Interviewer: What surface of the target does the binder cover?

Designer: A face of strands, edged by the N-terminus and a short helix, that mixes aromatic and aliphatic side chains with charged ones. The target is a UbiC transcription regulator-associated domain-containing protein from Actinomycetes, and the binder is a nanobody. All structures and binding outcomes here are computed predictions, not measurements.

Interviewer: The target sequence is: MVFIERLRYLGDLPLSLDLTYLVPDIGTEVLGHALESEDVFPLIEQVSGQPLGSASLALEAIPADPHTAATLQLPDGAALLMLERLTSLDDGRPVDLEYIRMRGDRITMRGSLTRSST

The starting nanobody is: EVQLVESGGGLVQPGGSLRLSCAASGRTSSIIVMGWFRQAPGQEREFVALIFWRVDMTDYSDSAKGRFTISRDNAKNTVYLQMNSLKPEDTGVYFCAATLSGGPPFAYWGQGTQVTVSS

Predicted complex (target, then binder):
């Protein structure tokens, strides 16, 4: 397993601290890229030669540990939104597991629901 | 804010087997990864195996592949390392480590359990 930690910004503001776990065959190839400036999803498709298929998501509220709080310029114990995302290739192979710790004071997730029609 | 306690180490002959356990307590609901590392005398700690707590994925070092199996029991907050075909070079202190969802990778460590494989 190859794992990568990236600090993501909105302008000059540290927004999220992303922990990415990649399966070894993909992760080794991805490490050859400029990860600060490139999105992981297109890189996975490029190095695997396959399109992504699906992802499963879980969202949690968690308190920041001292390291994450300092890195995101938050008080110790500040609220984070953590997104767990497991992404598979179009053949169903799981290849990417991410834990995205986002500032709770800067992030809003929005969605719409529509009642199913029959 | 987790505590990790290893057990199951001991003295074994080459070719033998041991099963290590690591019980987690404290903020165990925040665990996302658990792993095993080892340290031989005069050496740096080296990775042995890891298991993801919420998905069915594992990884092994080259020296562990085919001989060691990591597993978990989420209800008991326990990770296991089944070590088969043990060799003298497997001798060392085996440490359990954990990553929590709110922290850096492998920020929490147990005190270790001694494994000795006599030649």
């Amino acid at each position: 397993m190859v794992f990568i930690e990236r600090l993501r910004y909105l302008g000059d503001l540290p927004l999220s601290l992303d922990l990415t776990y990649l399966v070894p065959d993909i992760g080794t190839e991805v490490l050859g890229h400029a990860l600060e400036s490139e999105d992981v999803f297109p890189l996975i498709e490029q190095v695997s030669g396959q399109p992504l298929g699906s992802a499963s998501l879980a969202l949690e509220a968690i308190p920041a540990d001292p390291h994450t709080a300092a890195t995101l310029q938050l008080p110790d114990g500040a609220a984070l939104l953590m997104l767990e995302r497991l992404t598979s290739l179009d053949d169903g192979r799981p290849v990417d597991l991410e834990y995205i710790r986002m500032r709770g004071d800067r992030i809003t997730m929005r969605g719409s629901l529509t009642r199913s029609s029959t | 804010e987790v505590q990790l306690v290893e057990s199951g180490g001991g003295l074994v002959q080459p070719g033998g087997s041991l099963r290590l356990s690591c019980a987690a307590s404290g903020r165990t609901s925040s665990i996302i990864v658990m792993g095993w590392f080892r340290q031989a005398p005069g050496q740096e700690r080296e990775f042995v195996a890891l298991i993801f707590w919420r998905v069915d994925m594992t990884d092994y070092s080259d020296s562990a592949k085919g001989r060691f199996t990591i597993s978990r029991d989420n209800a008991k907050n326990t990770v296991y390392l089944q070590m088969n075909s043990l060799k003298p070079e497997d001798t060392g202190v085996y440490f359990c480590a954990a990553t929590l969802s709110g922290g850096p990778p492998f920020a929490y460590w147990g005190q270790g359990t001694q494994v000795t494989v006599s030649s």

Numbering runs sequentially along each chain, with no antibody scheme, and mutations are always in the binder. Is Ile32 to Ser in CDR1, with Pro105 to Asp in CDR3, an improvement or a regression?

Designer: A large predicted regression. Ile32 normally rests on the target's Tyr99, and Pro105 on its Phe3 and Leu19. The variant has no reliable pose, so any explanation is inference, but both mutations put polar groups against greasy surface.

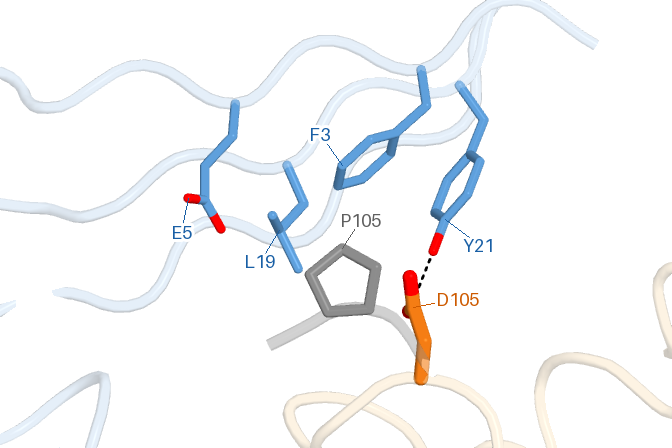
Pro105 to Asp near target Phe3 and Leu19, with the old side chain gray, the new one orange and target residues blue. These views use one predicted model apiece and draw its polar contacts as dashes; the text counts only contacts that most of the models share.

Interviewer: Does Ile32 to Thr, with Gly103 to Ser in CDR3, reduce predicted affinity?

Designer: Yes, predicted affinity falls, and the pose is uncertain. Threonine offers the target's Tyr99 less hydrocarbon. Gly103 makes a backbone hydrogen bond to the target's Arg101, which may depend on glycine's flexibility.

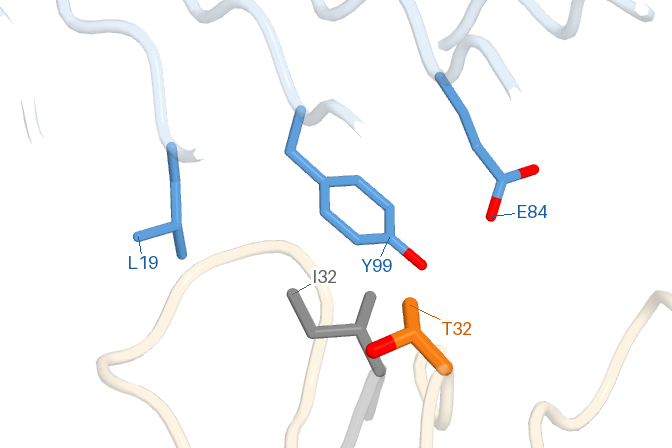
Ile32 to Thr near target Leu19 and Tyr99.

Interviewer: Does Phe52 to Met in CDR2, with Pro104 to Tyr in CDR3, gain or lose affinity?

Designer: It is predicted to lose affinity. Phe52 lies against the target's Met1, Tyr21 and Leu97, and Pro104 against its His67. No dependable pose emerges, perhaps because a flat ring and a loop-stiffening proline both go.

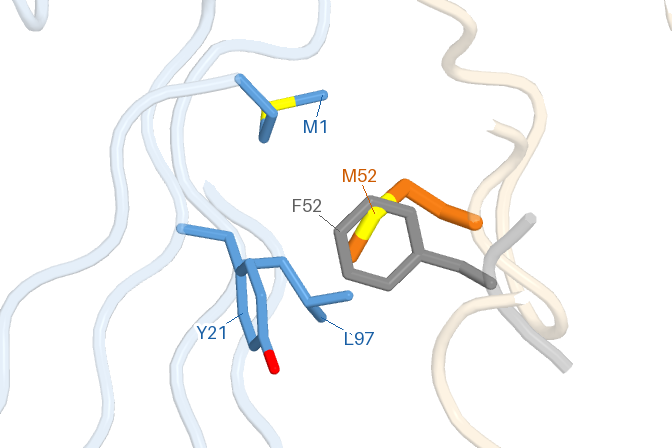
Phe52 to Met near target Met1, Tyr21 and Leu97.

Interviewer: Could Gly103 to Asp with Pro104 to Val boost binding?

Designer: No, it is predicted to reduce binding, and the placement is unreliable. Aspartate might seem to suit the target's Arg101, but the existing bond uses the binder's backbone, which replacing adjacent glycine and proline could reshape.

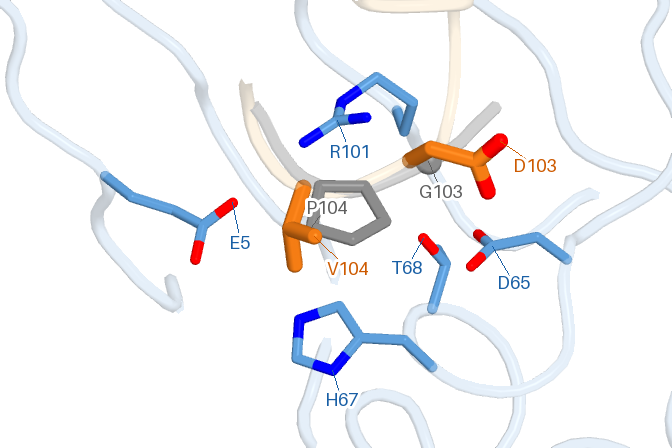
Gly103 to Asp and Pro104 to Val, laid onto the earlier design's pose, near target His67, Thr68 and Arg101.

Interviewer: Does Val33 to Thr in CDR1, with Asp59 to Asn in CDR2, bind better or worse?

Designer: Worse, by prediction, with no settled pose. Val33 touches the target's Tyr21, and Asp59 hydrogen-bonds to the backbone of its Met1. Shapes hardly change, so the added hydroxyl or lost charge may be responsible.

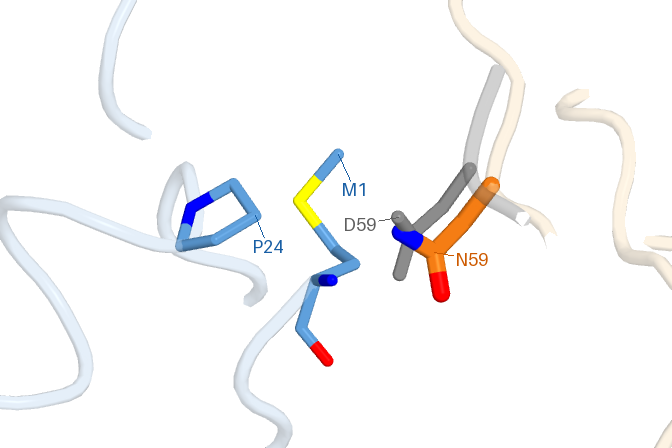
Asp59 to Asn near target Met1 and Pro24.

Interviewer: Are Val55 to Lys and Met57 to Leu, both in CDR2, an improvement or a regression?

Designer: Neither; the variant is predicted to be on par and is not kept. Lys55 retains valine's packing on the target's Leu86 and Leu97 and forms a salt bridge with its Glu84, but binder Arg54 loses its own bridge to that glutamate, so the changes may cancel. Leu57 trades the target's Met1 for its Leu86 and Pro94.

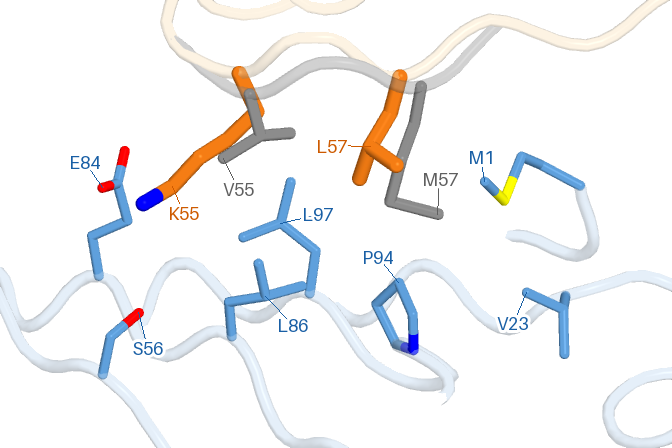
Val55 to Lys and Met57 to Leu near target Glu84, Leu86, Pro94 and Leu97.

Interviewer: Does Phe52 to Ile with Pro104 to Thr reduce affinity?

Designer: Yes, sharply in the prediction, and no convincing pose remains. Branched isoleucine probably cannot span the target's Met1, Tyr21 and Leu97 as a ring does, though losing proline beside its His67 may contribute.

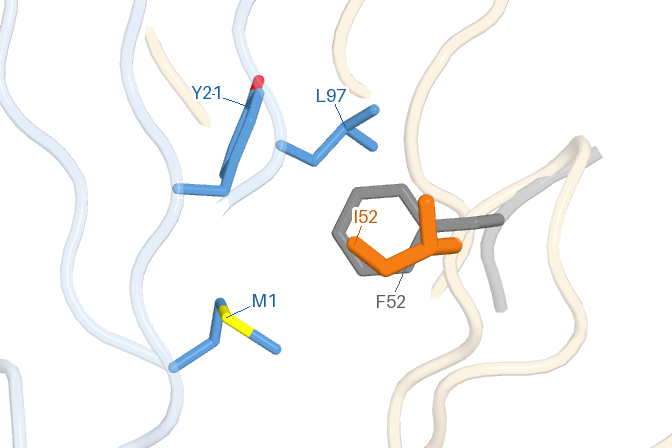
Phe52 to Ile near target Met1, Tyr21 and Leu97.

Interviewer: Does Phe52 to Ile gain or lose affinity when paired with Gly103 to Asp?

Designer: It loses a great deal of predicted affinity, with the pose unresolved. Both the ring against the target's Tyr21 and the glycine bonded to its Arg101 are gone. Aspartate fared less badly in its earlier pairing, which casts suspicion on isoleucine.

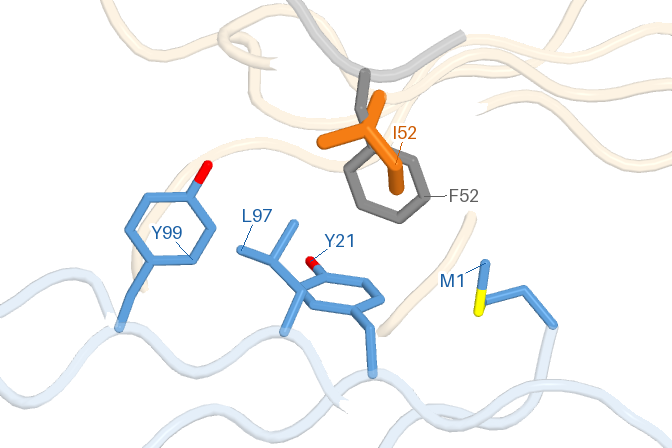
Phe52 to Ile near target Tyr21, Leu97 and Tyr99.

Interviewer: Could Met57 to Leu, with Ser101 to Val in CDR3, boost binding?

Designer: No, predicted binding stays about level, so the starting design remains the best so far. Leu57 moves from the target's Met1 to its Pro94. Binder Ser101 touches the target's Met82 and makes a backbone hydrogen bond to its Arg101, whereas valine only leans on that arginine. Both positions seem to tolerate some change.

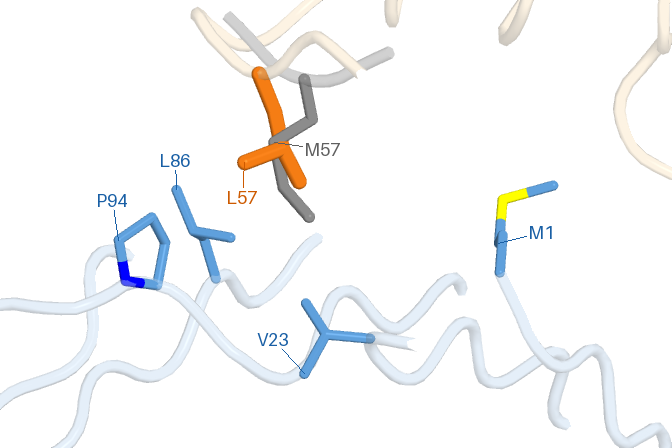
Met57 to Leu near target Met1, Leu86 and Pro94.

Interviewer: Do Arg54 to Lys and Thr58 to Lys, in CDR2, leave binding better or worse?

Designer: Worse, as modelled, with a doubtful pose. Arg54 forms salt bridges with the target's Glu60 and Glu84. Lysine keeps the charge but lacks the broad guanidinium group that may be needed to reach both. Thr58 only grazes the target's Met1, though a new charge there could also matter.

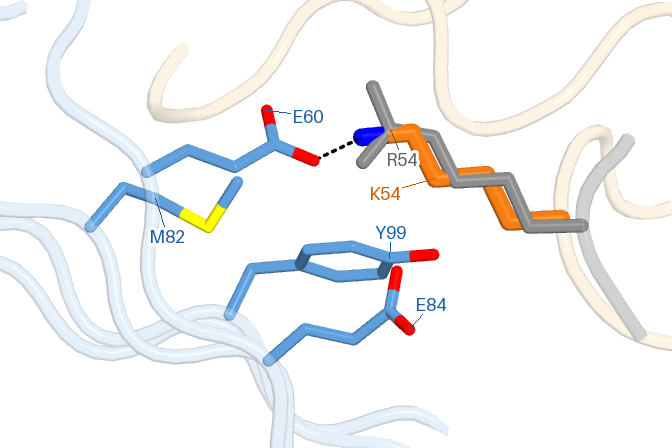
Arg54 to Lys near target Glu60 and Glu84.

Interviewer: Is Val55 to Ile with Pro105 to Ile an improvement or a regression?

Designer: A predicted regression, lacking a firm pose. Val55 meets the target's Leu86 and Leu97, and Pro105 its Phe3 and Leu19. Both positions stay hydrophobic, and position 55 has already accommodated lysine, so proline's shape is the likelier loss.

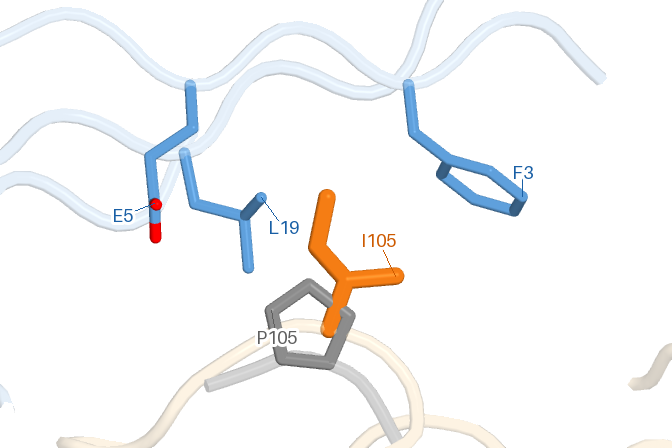
Pro105 to Ile near target Phe3 and Leu19.

Interviewer: Does Phe52 to Ile with Gly103 to Arg reduce affinity?

Designer: Yes, the predicted drop is large, and the placement is unclear. Arginine could repel the target's Arg101, where glycine bonded. Still, every variant with Ile52 falls steeply, suggesting that the lost ring against the target's Tyr21 and Leu97 matters.

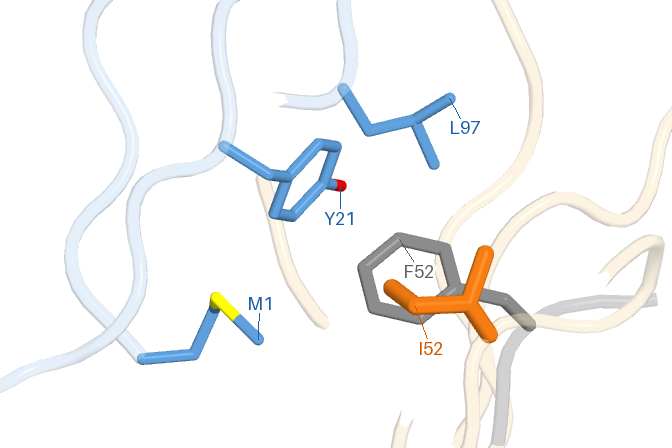
Phe52 to Ile near target Met1, Tyr21 and Leu97.

Interviewer: Does Phe52 to Tyr with Pro104 to Asp gain or lose affinity?

Designer: It loses predicted affinity, and its pose is uncertain. Tyrosine keeps the ring but brings a hydroxyl into the largely nonpolar patch around the target's Leu97. Aspartate removes the proline against its His67, so either could be responsible.

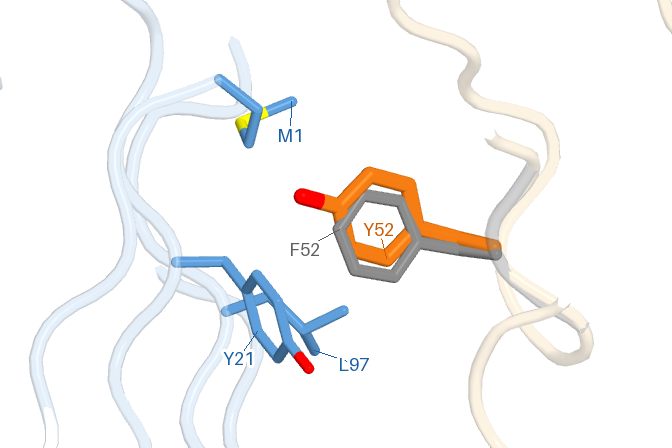
Phe52 to Tyr, laid onto the earlier design's pose, near target Met1, Tyr21 and Leu97.

Interviewer: Could Phe52 to Tyr with Gly103 to Tyr boost binding?

Designer: No, it is expected to weaken binding, with no trustworthy pose. The hydroxyl may again be unwelcome, and a bulky ring could disturb the backbone bond from position 103 to the target's Arg101.

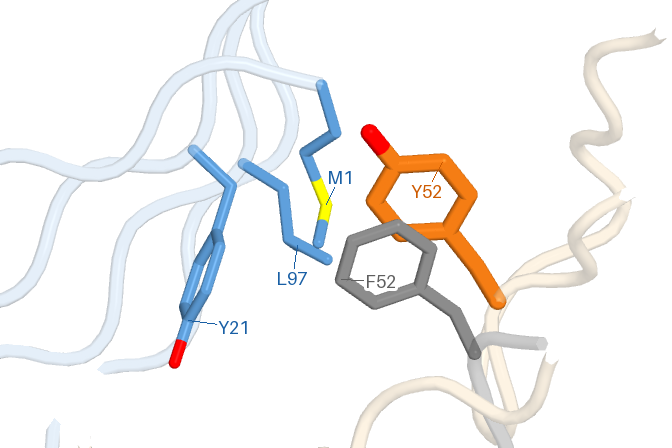
Phe52 to Tyr near target Met1, Tyr21 and Leu97.

Interviewer: Does Arg27 to Tyr in CDR1, with Arg54 to Gln, bind better or worse?

Designer: Far worse, by prediction, and it finds no clear pose. Arg27 merely brushes the target's Pro63, so the more plausible cause is neutral glutamine, which cannot form salt bridges with the target's Glu60 and Glu84.

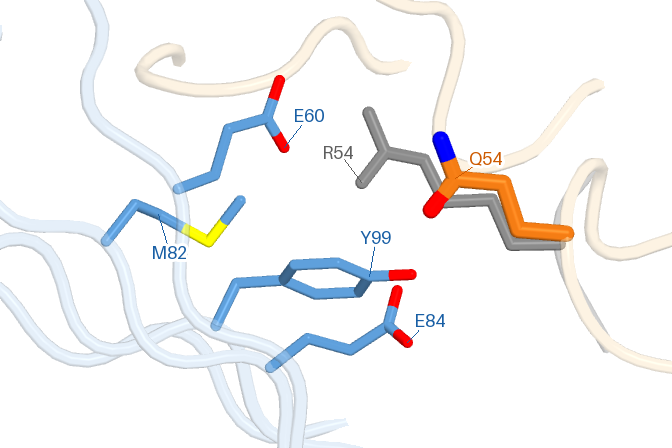
Arg54 to Gln near target Glu60 and Glu84.

Interviewer: Is Ile32 to Val with Arg54 to Lys an improvement or a regression?

Designer: A predicted regression, again without a reliable pose. Both mutations are conservative, but valine has less reach toward the target's Tyr99, and lysine fewer ways to engage its glutamates. Both lysine variants fall less than the glutamine one, hinting that charge helps but is not enough.

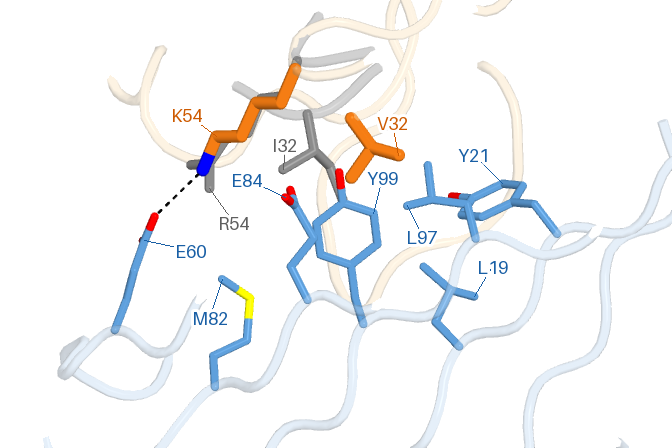
Arg54 to Lys and Ile32 to Val near target Glu60, Glu84 and Tyr99.

Interviewer: Does Ser101 to Tyr with Pro104 to Glu reduce affinity?

Designer: Yes, computed affinity drops, and the pose is in doubt. Tyrosine may be too bulky for serine's place beside the target's Met82 and Arg101. However, every variant replacing Pro104, the partner of the target's His67, has declined, so tyrosine may not be the cause.

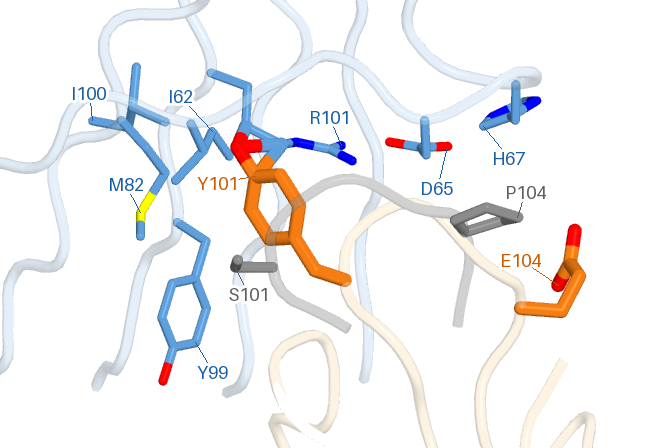
Ser101 to Tyr and Pro104 to Glu near target His67, Met82 and Arg101.

Interviewer: Does Thr58 to Ile with Ser101 to Leu gain or lose affinity?

Designer: It gains predicted affinity and becomes the best design so far. Leu101 gives up serine's backbone hydrogen bond but nestles against the target's Met82, Tyr99 and Arg101, apparently reaching surface that valine misses. Ile58 has no lasting target contact, so leucine is the likelier contributor, though neither is tested alone. Binder Ile32, Arg54 and Met57 also pick up packing on the target's Tyr21, Tyr99 and Leu86, respectively.

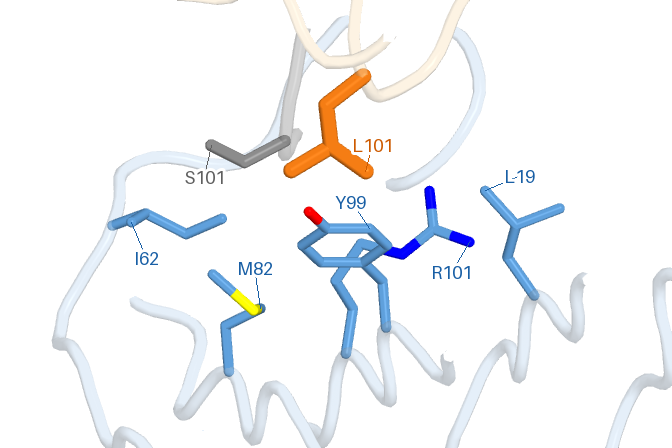
Ser101 to Leu near target Met82, Tyr99 and Arg101.

Interviewer: On that new background, could Asp56 to Glu and Asp59 to Glu, in CDR2, boost binding?

Designer: Yes, they are predicted to boost it, and both are kept. Glu59 preserves the hydrogen bond to the backbone of the target's Met1, packs against Met1 and Pro24, and hydrogen-bonds to the target's Tyr21. Its extra methylene plausibly supplies the reach. Asp56 skimmed the target's Pro94 and Glu56 has no steady contact, although an indirect effect is possible. Binder Phe37 and Phe47 now meet the target's Met1, and Leu50 its Phe3, while binder Ile32, Phe52 and Val55 each shed some packing.

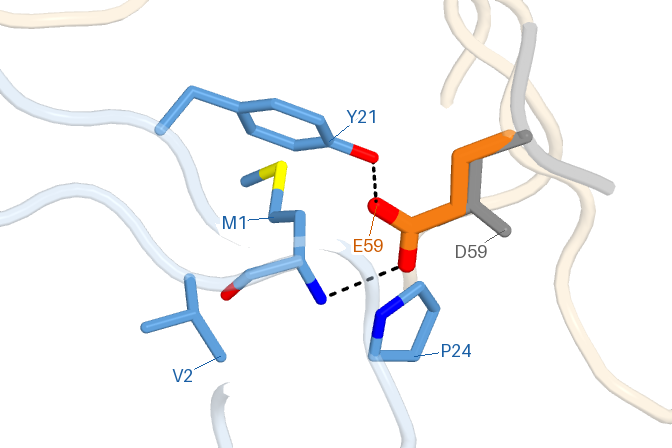
Asp59 to Glu near target Met1, Tyr21 and Pro24.

Interviewer: Which design is best overall?

Designer: The one carrying Asp56 to Glu, Thr58 to Ile, Asp59 to Glu and Ser101 to Leu. It is predicted to bind far better than the start, with a confidently modelled interface.

Its sequence is: EVQLVESGGGLVQPGGSLRLSCAASGRTSSIIVMGWFRQAPGQEREFVALIFWRVEMIEYSDSAKGRFTISRDNAKNTVYLQMNSLKPEDTGVYFCAATLLGGPPFAYWGQGTQVTVSS

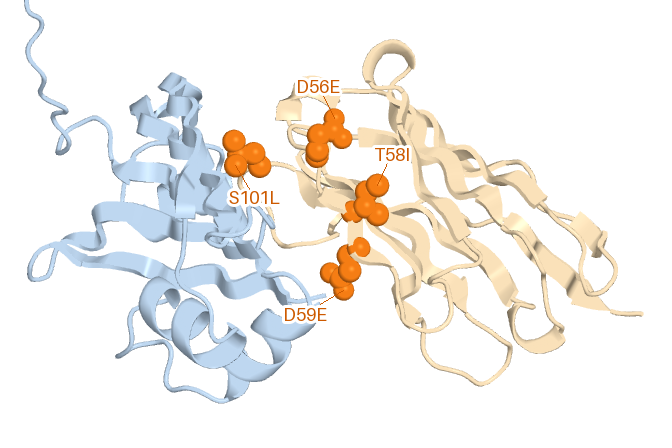
The whole final complex, with the target pale blue, the binder pale orange and side chains that differ from the start as orange spheres.

Interviewer: What does this target want from a binder?

Designer: The predictions favor hydrophobic cover for its strands, with well-placed charges alongside. That means binder Phe52 against the target's Phe3, Tyr21 and Leu97, Ile32 on its Tyr99, and a leucine at 101 over its Met82, Tyr99 and Arg101. Binder Val33, Phe37, Phe47, Leu50, Pro105 and Phe106 gather around the target's Met1 and Phe3. Arginine at binder position 54 suits the target's Glu60 and Glu84, and glutamate at 59 reaches its Met1 backbone and Tyr21. Binder positions 55 and 57 appear more forgiving.

Since mutations always come in pairs, the cautions are inferences. The predictions argue against replacing Phe52, especially with isoleucine, neutralizing or shortening Arg54, making Ile32 smaller or polar, and altering Gly103, Pro104 or Pro105, which probably shape CDR3.